# Reworking a minibinder for a DUF6036 protein

The target is a DUF6036 domain-containing protein from Pseudomonadota, possibly just one domain of it, and the binder is a helical protein of 64 residues.

Target: MNREQLHALLGKAKARIAHAEFVIVGSLAILGAVKQPPNTMVTSIDVDAFLKNDPKRTGELAEALGQGSAFEDEFGYYLDPVSPNLPSFPEGWRGRLTLLDFGDVKAFFVDPNDVAVSKYIRGEDRDLRWLRAGLQAGLLDMTIIEHRIASAPALDGELDAARKRMARHKKRLKLA

Starting design: MTKKEAIIKARRILEKAKRPPYDFYEDLYEALGEEYMIEIGLEERATKKDLNKVMDFLDELAKQ

Structure prediction before any mutation:
């Protein structure tokens, strides 16, 4: 996915719910950091997002723009409403958003290193591929990720598992 | 298991179940327990709408 496709989706969302400010989380948050990220970082067709000023109303957009909608049938991607509290972001993440102003709508992207914290905690194969690509491209900073991960919401053993995944990536990619 | 831990565990279940099939009922029941599952009013055959309903419930529960 790219910034033009994101803009088109958010424009449709604004037209339906009269909110123009969106927070982008998940894999596609990388579009806030760079216009053309590695393709492996933007293969997702689900745009994880919430309304910045009224997050609970984001789910109202699912019928028109979500999975299985006419929008997905026509364009091949869709809005995935999420709670701001669903991802395991480290503290301070709300103060690190990057704004991309499309004019008619505003997209606020979660910092790639905060997304990386949540992905190391989840640790699925698709997360690890996204993380490796971001580290290789210099879009993620392992030192920052290591500092932030301690404050993320986690169950017993989850931080230890995440740190093992980080150590494997440091070794494989020859990071300090 | 504390309420805080139950909420985090339920959020993990929802993160994994964001893709079809939405087969999170039994996992949520184990994480939250019968009383919370009754309060949510979730049916065994869940939909995307039910996923949003559970996310909202967990957010309200975390405020208590």
């Amino acid at each position: 996915m790219n910034r033009e496709q994101l803009h088109a989706l958010l424009g449709k969302a604004k037209a339906r719910i009269a909110h123009a400010e969106f927070v982008i989380v998940g894999s596609l948050a990388i579009l806030g950091a760079v216009k053309q990220p590695p393709n492996t970082m933007v293969t997702s067709i689900d745009v994880d997002a919430f309304l910045k000023n009224d997050p609970k109303r984001t789910g109202e957009l699912a019928e028109a723009l979500g999975q299985g909608s006419a929008f997905e049938d026509e364009f091949g991607y869709y809005l995935d409403p999420v709670s701001p509290n669903l991802p395991s972001f480290p503290e301070g993440w709300r103060g690190r958003l990057t704004l991309l102003d499309f004019g008619d709508v505003k997209a606020f992207f979660v910092d790639p290193n905060d997304v990386a914290v949540s992905k190391y905690i989840r640790g699925e194969d698709r997360d690890l591929r996204w993380l490796r690509a971001g580290l290789q491209a210099g879009l993620l900073d392992m030192t920052i990720i290591e500092h932030r991960i301690a404050s993320a919401p986690a169950l017993d053993g989850e931080l230890d598992a995440a740190r093992k995944r980080m150590a494997r990536h440091k070794k494989r990619l020859k990071l300090a | 298991m504390t309420k805080k831990e139950a909420i985090i565990k339920a959020r993990r279940i929802l993160e994994k179940a964001k893709r079809p099939p939405y087969d999170f009922y039994e996992d949520l029941y184990e994480a939250l327990g019968e009383e919370y599952m009754i309060e949510i009013g979730l049916e065994e055959r869940a939909t995307k709408k039910d996923l949003n309903k559970v996310m909202d419930f967990l957010d309200e529960l975390a405020k208590q």

The binder meets the target mainly through its first and fourth helices. The first lies against the target's loops around Leu86 and Pro153 to Asp156, and reaches its Asp48, Asp80 and Glu158. The fourth runs along the target's Val82 to Leu86, ending near its Lys56.

Every structure and every effect on binding here is a computational prediction, not a measurement. Each step swaps binder residues in the working design, the best one so far.

## Step 1: Asparagine in place of Arg12

If this variant were built, would it outbind the starting design?

Result: Probably not; it is predicted to fall far short.

In the first helix, Arg12 hydrogen-bonds to the target's Ser88 and Pro153 backbone and forms a salt bridge with its Glu158. With asparagine, no reliable bound arrangement emerges. A short, neutral side chain presumably cannot span those partners.

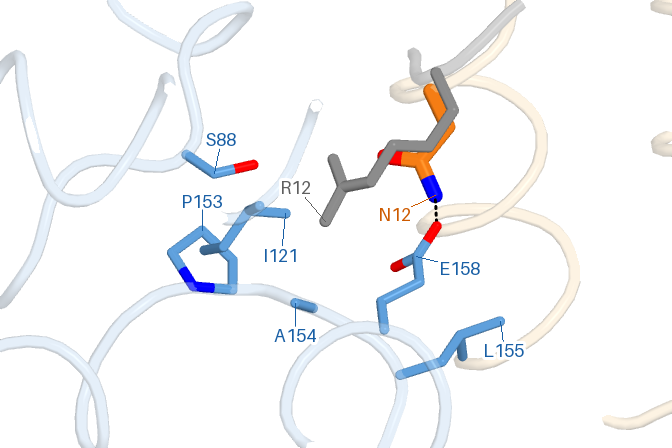
Asparagine in place of Arg12 near the target's Ser88, Pro153 and Glu158, with the old side chain gray, the new one orange and target residues blue. The close-ups each come from a single predicted structure, whose polar contacts are dashed; the text follows the consensus of the predictions, so the two can differ.

## Step 2: Glutamine in place of Met55 and Ala62

Do these swaps weaken binding?

Result: No, they are predicted to strengthen it.

In the fourth helix, Met55 rests against the target's Val82, Ser83 and Leu86. Gln55 keeps the Ser83 contact and adds a hydrogen bond to its backbone, while Gln62 only grazes the target's Asn85. An amide plausibly suits exposed loop backbone, though either swap could be responsible. Both join the working design.

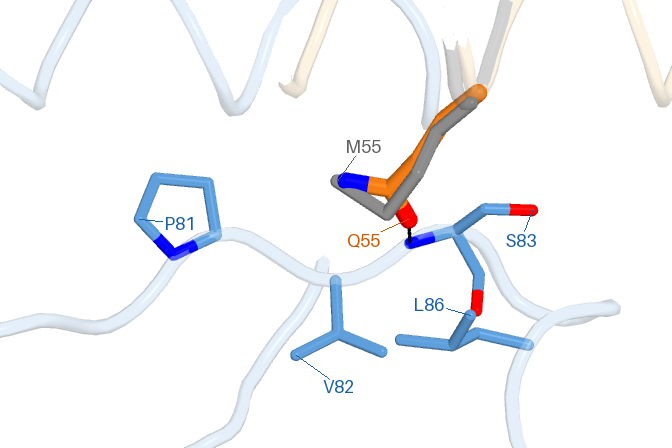
Glutamine in place of Met55, beside the target's Val82, Ser83 and Leu86.

## Step 3: Methionine in place of Gln55, threonine in place of Asp59

Does this variant hold the target more tightly?

Result: Seemingly not; its predicted grip loosens sharply.

Gln55 bonds to the target's Ser83, and Asp59 to its Ser83 and Asn85. Without them, the binder cannot be placed with confidence. The starting design docks with Met55, so suspicion falls on Thr59, but that swap is never tested alone.

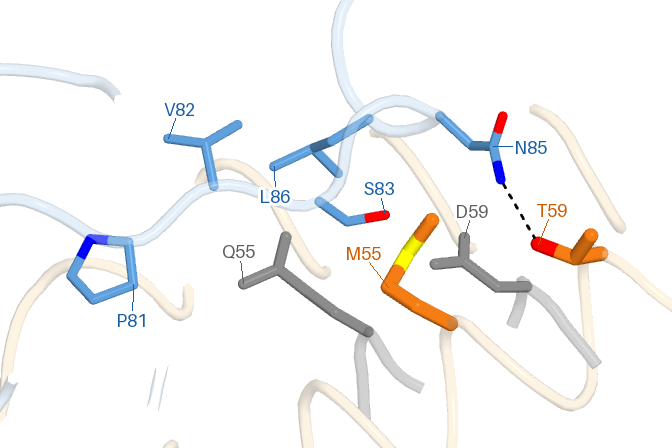
Methionine in place of Gln55 and threonine in place of Asp59, along the target's Pro81 to Leu86.

## Step 4: Leucine in place of Asn52

Does the binder bind better with leucine here?

Result: Yes, predicted binding is better.

Asn52, in the fourth helix, hardly reaches the target's Gly59 and Pro81, whereas leucine settles against both. A glycine and a proline ring offer a largely nonpolar surface, which probably rewards a hydrophobic partner. Leu52 is carried forward.

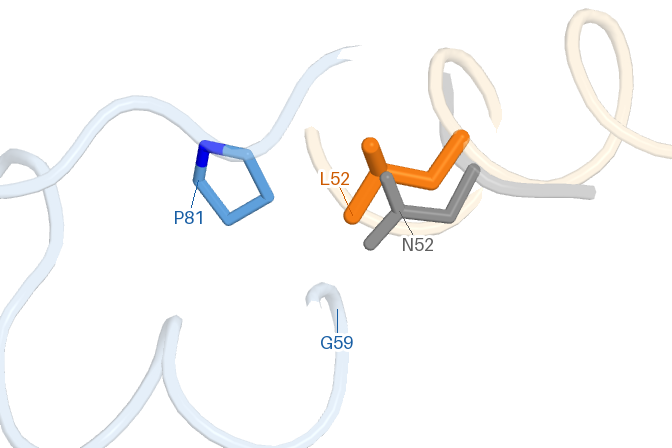
Leucine in place of Asn52, next to the target's Gly59 and Pro81.

## Step 5: Arginine in place of Glu5, histidine in place of Leu52

Tighter or looser binding after these swaps?

Result: Looser, by prediction.

Arg5 turns a like-charge encounter with the target's Asp156 into a salt bridge. His52, however, touches the target's Gly59 but loses Pro81. The lost packing may outweigh the improved charge pairing, and both swaps are dropped.

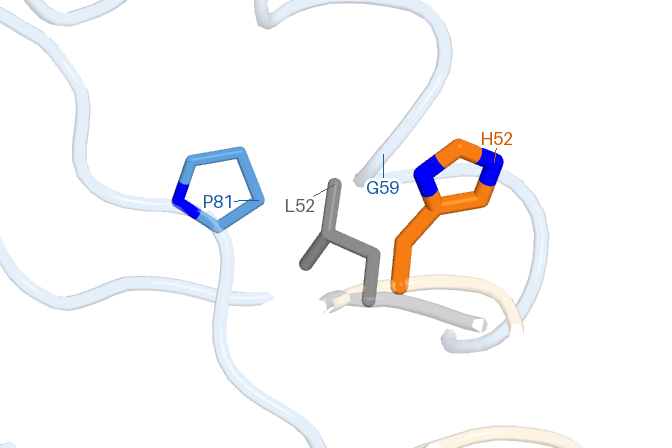
Histidine in place of Leu52, near the target's Gly59 and Pro81.

## Step 6: Glycine in place of Ala17

Could this swap boost affinity?

Result: No, it is expected to reduce it.

Neither residue makes lasting contact with the target, so the contacts offer no explanation. Glycine's flexibility may unsettle this part of the first helix.

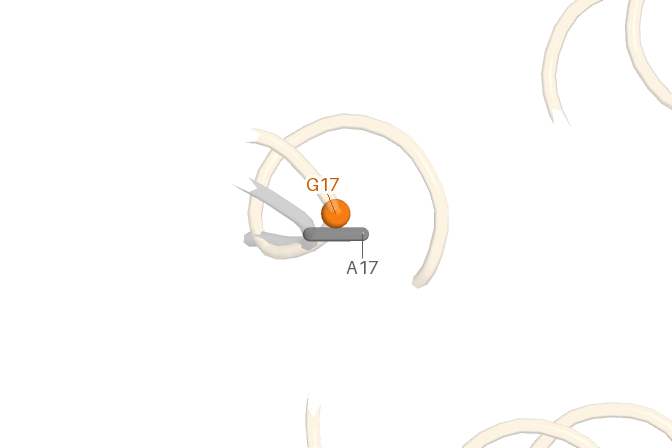
Glycine in place of Ala17, with no target residue close enough to show.

## Step 7: Glycine in place of Ala10, alanine in place of Val54

Would this variant, once made, beat the working design at binding?

Result: Most likely yes, going by the prediction.

Neither position, in the first and fourth helices, steadily touches the target before or after. Elsewhere, the binder's Glu15 gains a salt bridge to the target's Arg122 and Leu52 reaches its Val82, while Leu14 eases off its Leu86 and Lys48 loses a salt bridge to its Asp80. Smaller side chains may let the helices reseat. Both swaps are kept, with their separate effects unknown.

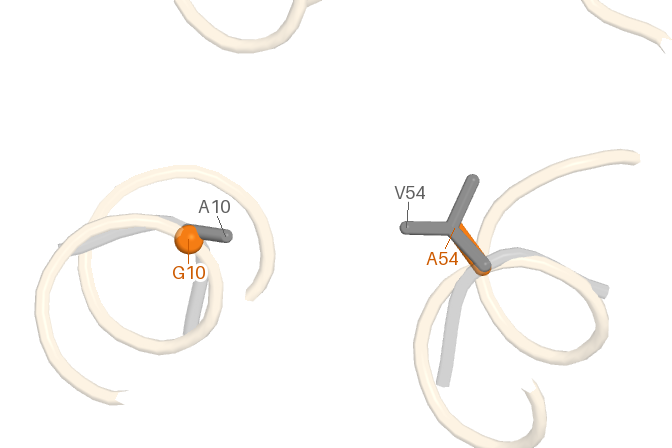
Glycine in place of Ala10 and alanine in place of Val54, with no target residue near enough to draw.

## Step 8: Threonine in place of Gln55

Does threonine weaken binding?

Result: Yes, the predicted loss is large.

In the working design, Gln55 bonds to the target's Ser83 backbone and lies against its Ser83 and Leu86. Threonine only brushes them, and the binder's Arg11 also loses its bond to the target's Asn85 backbone. Reach seems to matter, since methionine, also long, makes good contact here.

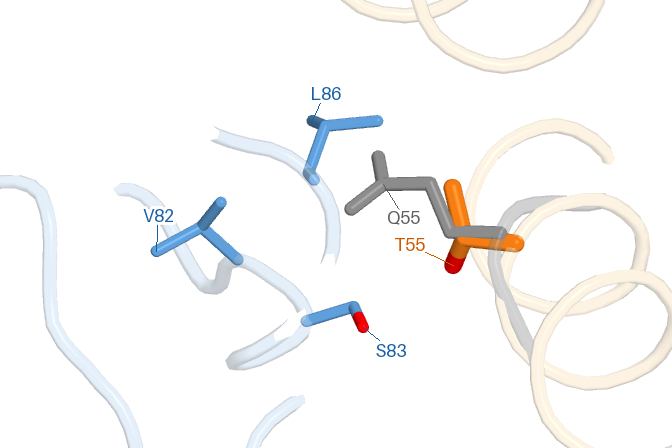
Threonine in place of Gln55, facing the target's Val82, Ser83 and Leu86.

## Step 9: Glutamine in place of Glu15, lysine in place of Tyr22

Does this pair give a firmer hold?

Result: Apparently not; the modelled hold is far weaker.

Gln15, in the first helix, trades the salt bridge with the target's Arg122 for a hydrogen bond to its Leu86 backbone. In the binder's following loop, Tyr22 bonds to the target's Gln67, while lysine finds no regular partner. Either loss could contribute.

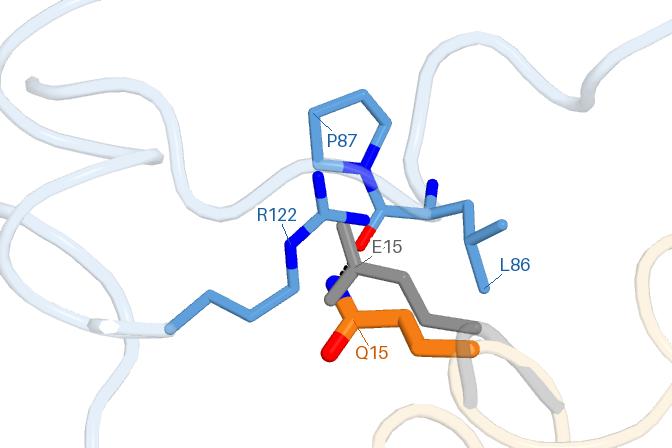
Glutamine in place of Glu15, near the target's Leu86, Pro87 and Arg122.

## Step 10: Lysine in place of Ala6, asparagine in place of Asp23

Is binding better with these swaps?

Result: No, it is computed to be about the same.

Both positions stay clear of the target. Other contacts shuffle, with the binder's Lys18 gaining a salt bridge to the target's Asp46 and Leu52 leaving its Val82. The working design stands.

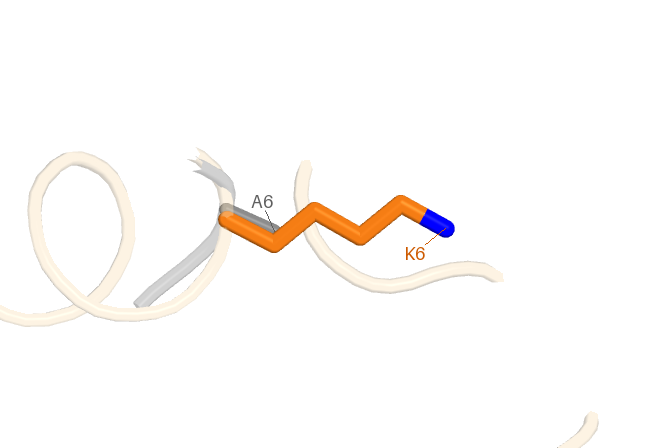
Lysine in place of Ala6, with no target residue close enough to appear.

## Step 11: Glutamine in place of Glu15, leucine in place of Ile40

Tighter or looser with this pair?

Result: Neither, really; predicted binding is about level.

Gln15 still leans on the target's Leu86 but gives up its Arg122. Position 40, in the third helix, stays off the interface. The salt bridge looks dispensable here, which hints that losing Tyr22 mattered in step 9. Neither swap is kept.

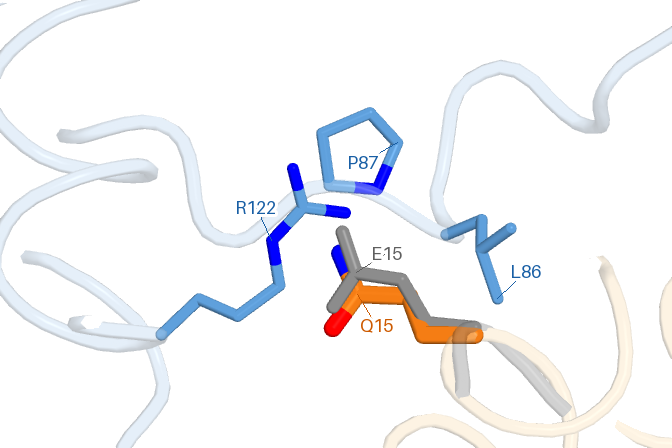
Glutamine in place of Glu15, alongside the target's Leu86 and Arg122.

## Step 12: Tryptophan in place of Leu14

Could tryptophan raise affinity?

Result: No, it is expected to lower it greatly.

Leu14, in the first helix, just skims the target's Leu86. With tryptophan, no trustworthy complex is predicted. The bulky ring may crowd the interface or the binder's own core.

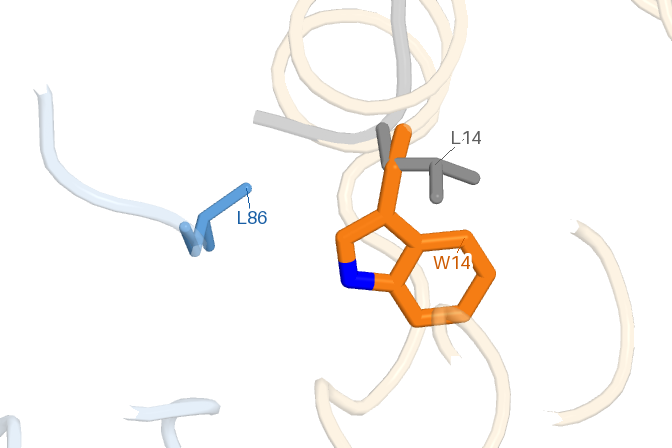
Tryptophan in place of Leu14, beside the target's Leu86.

## Step 13: Lysine in place of Arg12, tyrosine in place of Lys48

If built, would this variant outdo the working design?

Result: Probably not; its predicted binding falls far behind.

Lys12 keeps the salt bridge to the target's Glu158 but loses the bonds to its Ser88 and Pro153. In the fourth helix, Lys48 bonds to the target's Gln67; tyrosine instead nestles against its Gln67 and Pro81 and bonds to its Asp80. The swaps are not separated, but with step 1 this suggests that position 12 needs arginine's broad hydrogen-bonding head as well as its charge.

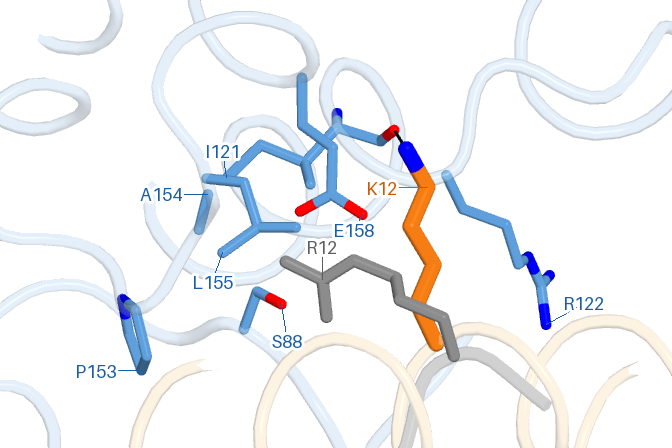
Lysine in place of Arg12, among the target's Ser88, Pro153 and Glu158.

## Step 14: Glycine in place of Ala17, glutamine in place of Glu39

Do these swaps cost binding strength?

Result: Yes, a great deal, according to the prediction.

Neither position has a steady target partner, so the cause is unclear, though the binder's Glu15 and Leu52 lose packing against the target's Arg122 and Val82, respectively. Gly17 alone is unfavorable in step 6 and may be again.

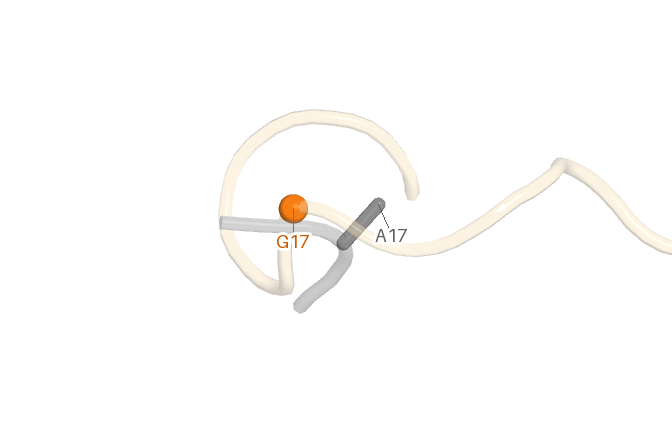
Glycine in place of Ala17, too far from the target for any of its residues to be drawn.

## Step 15: Phenylalanine in place of Arg11

Does this variant grip more tightly?

Result: Seemingly not; the computed grip is much looser.

Arg11, in the first helix, lies along the target's Asn85 and Leu86 and bonds to the Asn85 backbone. Phenylalanine touches both, plus the target's Ser83, but cannot donate that bond. The binder's Arg12, Leu52 and Gln55 also lose packing. This loop apparently wants a polar partner.

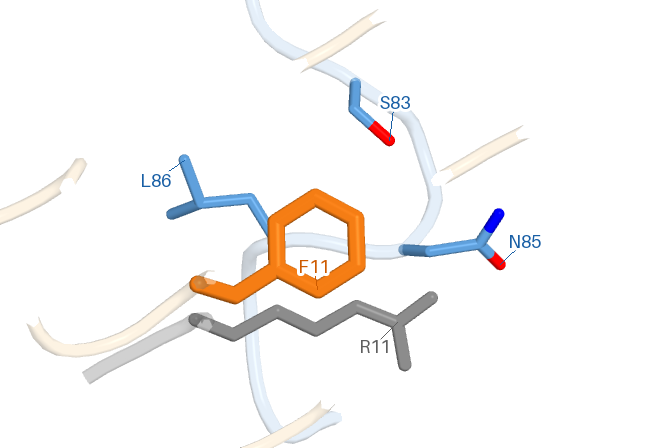
Phenylalanine in place of Arg11, against the target's Ser83, Asn85 and Leu86.

## Step 16: Glutamine in place of Glu15, asparagine in place of Asp23

Does the binder bind better with this pair?

Result: No, it is predicted to bind worse.

Gln15 again exchanges the target's Arg122 for a bond to its Leu86 backbone, and Asn23, like the aspartate, has no stable target contact. Each swap appears earlier in a neutral pair, so the contacts do not fully explain the decline.

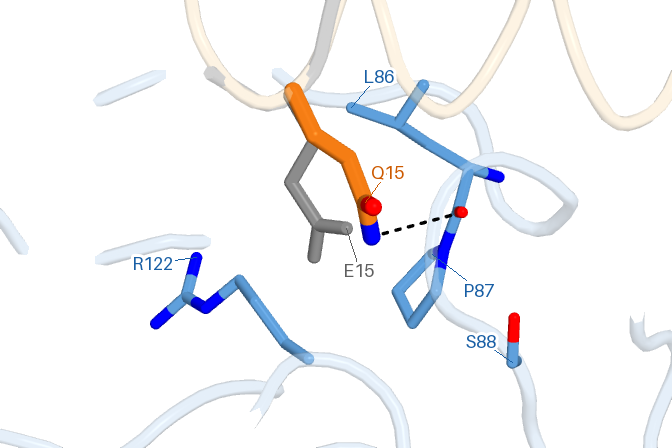
Glutamine in place of Glu15, near the target's Leu86, Ser88 and Arg122.

## The final design

The best design comes from step 7 and carries Gly10, Leu52, Ala54, Gln55 and Gln62. It is predicted to bind far better than the starting design, with a confidently modelled interface.

Final design: MTKKEAIIKGRRILEKAKRPPYDFYEDLYEALGEEYMIEIGLEERATKKDLLKAQDFLDELQKQ

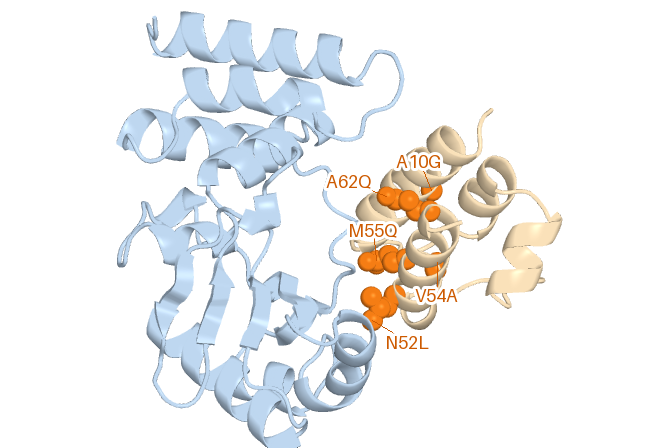
The final complex, with the target pale blue, the binder pale orange and side chains that differ from the start as orange spheres.

## What this target wants from a binder

On the binder's first helix, the predictions favor arginine at 12, for the target's Ser88, Pro153 and Glu158, and at 11, for its Asn85 backbone. Ile8 packing on the target's Pro153 to Leu155 and Lys18 pairing with its Asp48 and Asp80 also feature, though neither is varied. Glutamate at 15 is a mild preference, and Tyr22, facing the target's Gln67, looks worth keeping.

On the fourth helix, they favor hydrophobic leucine at 52 against the target's Pro81 and Val82, long, polar glutamine at 55 for its Ser83 backbone, and probably aspartate at 59 for its Ser83 and Asn85. Small residues at binder positions 10 and 54 help as a pair, apparently indirectly.

The predictions argue against phenylalanine at binder position 11, shorter side chains at 12 or 55, tryptophan at 14 and glycine at 17.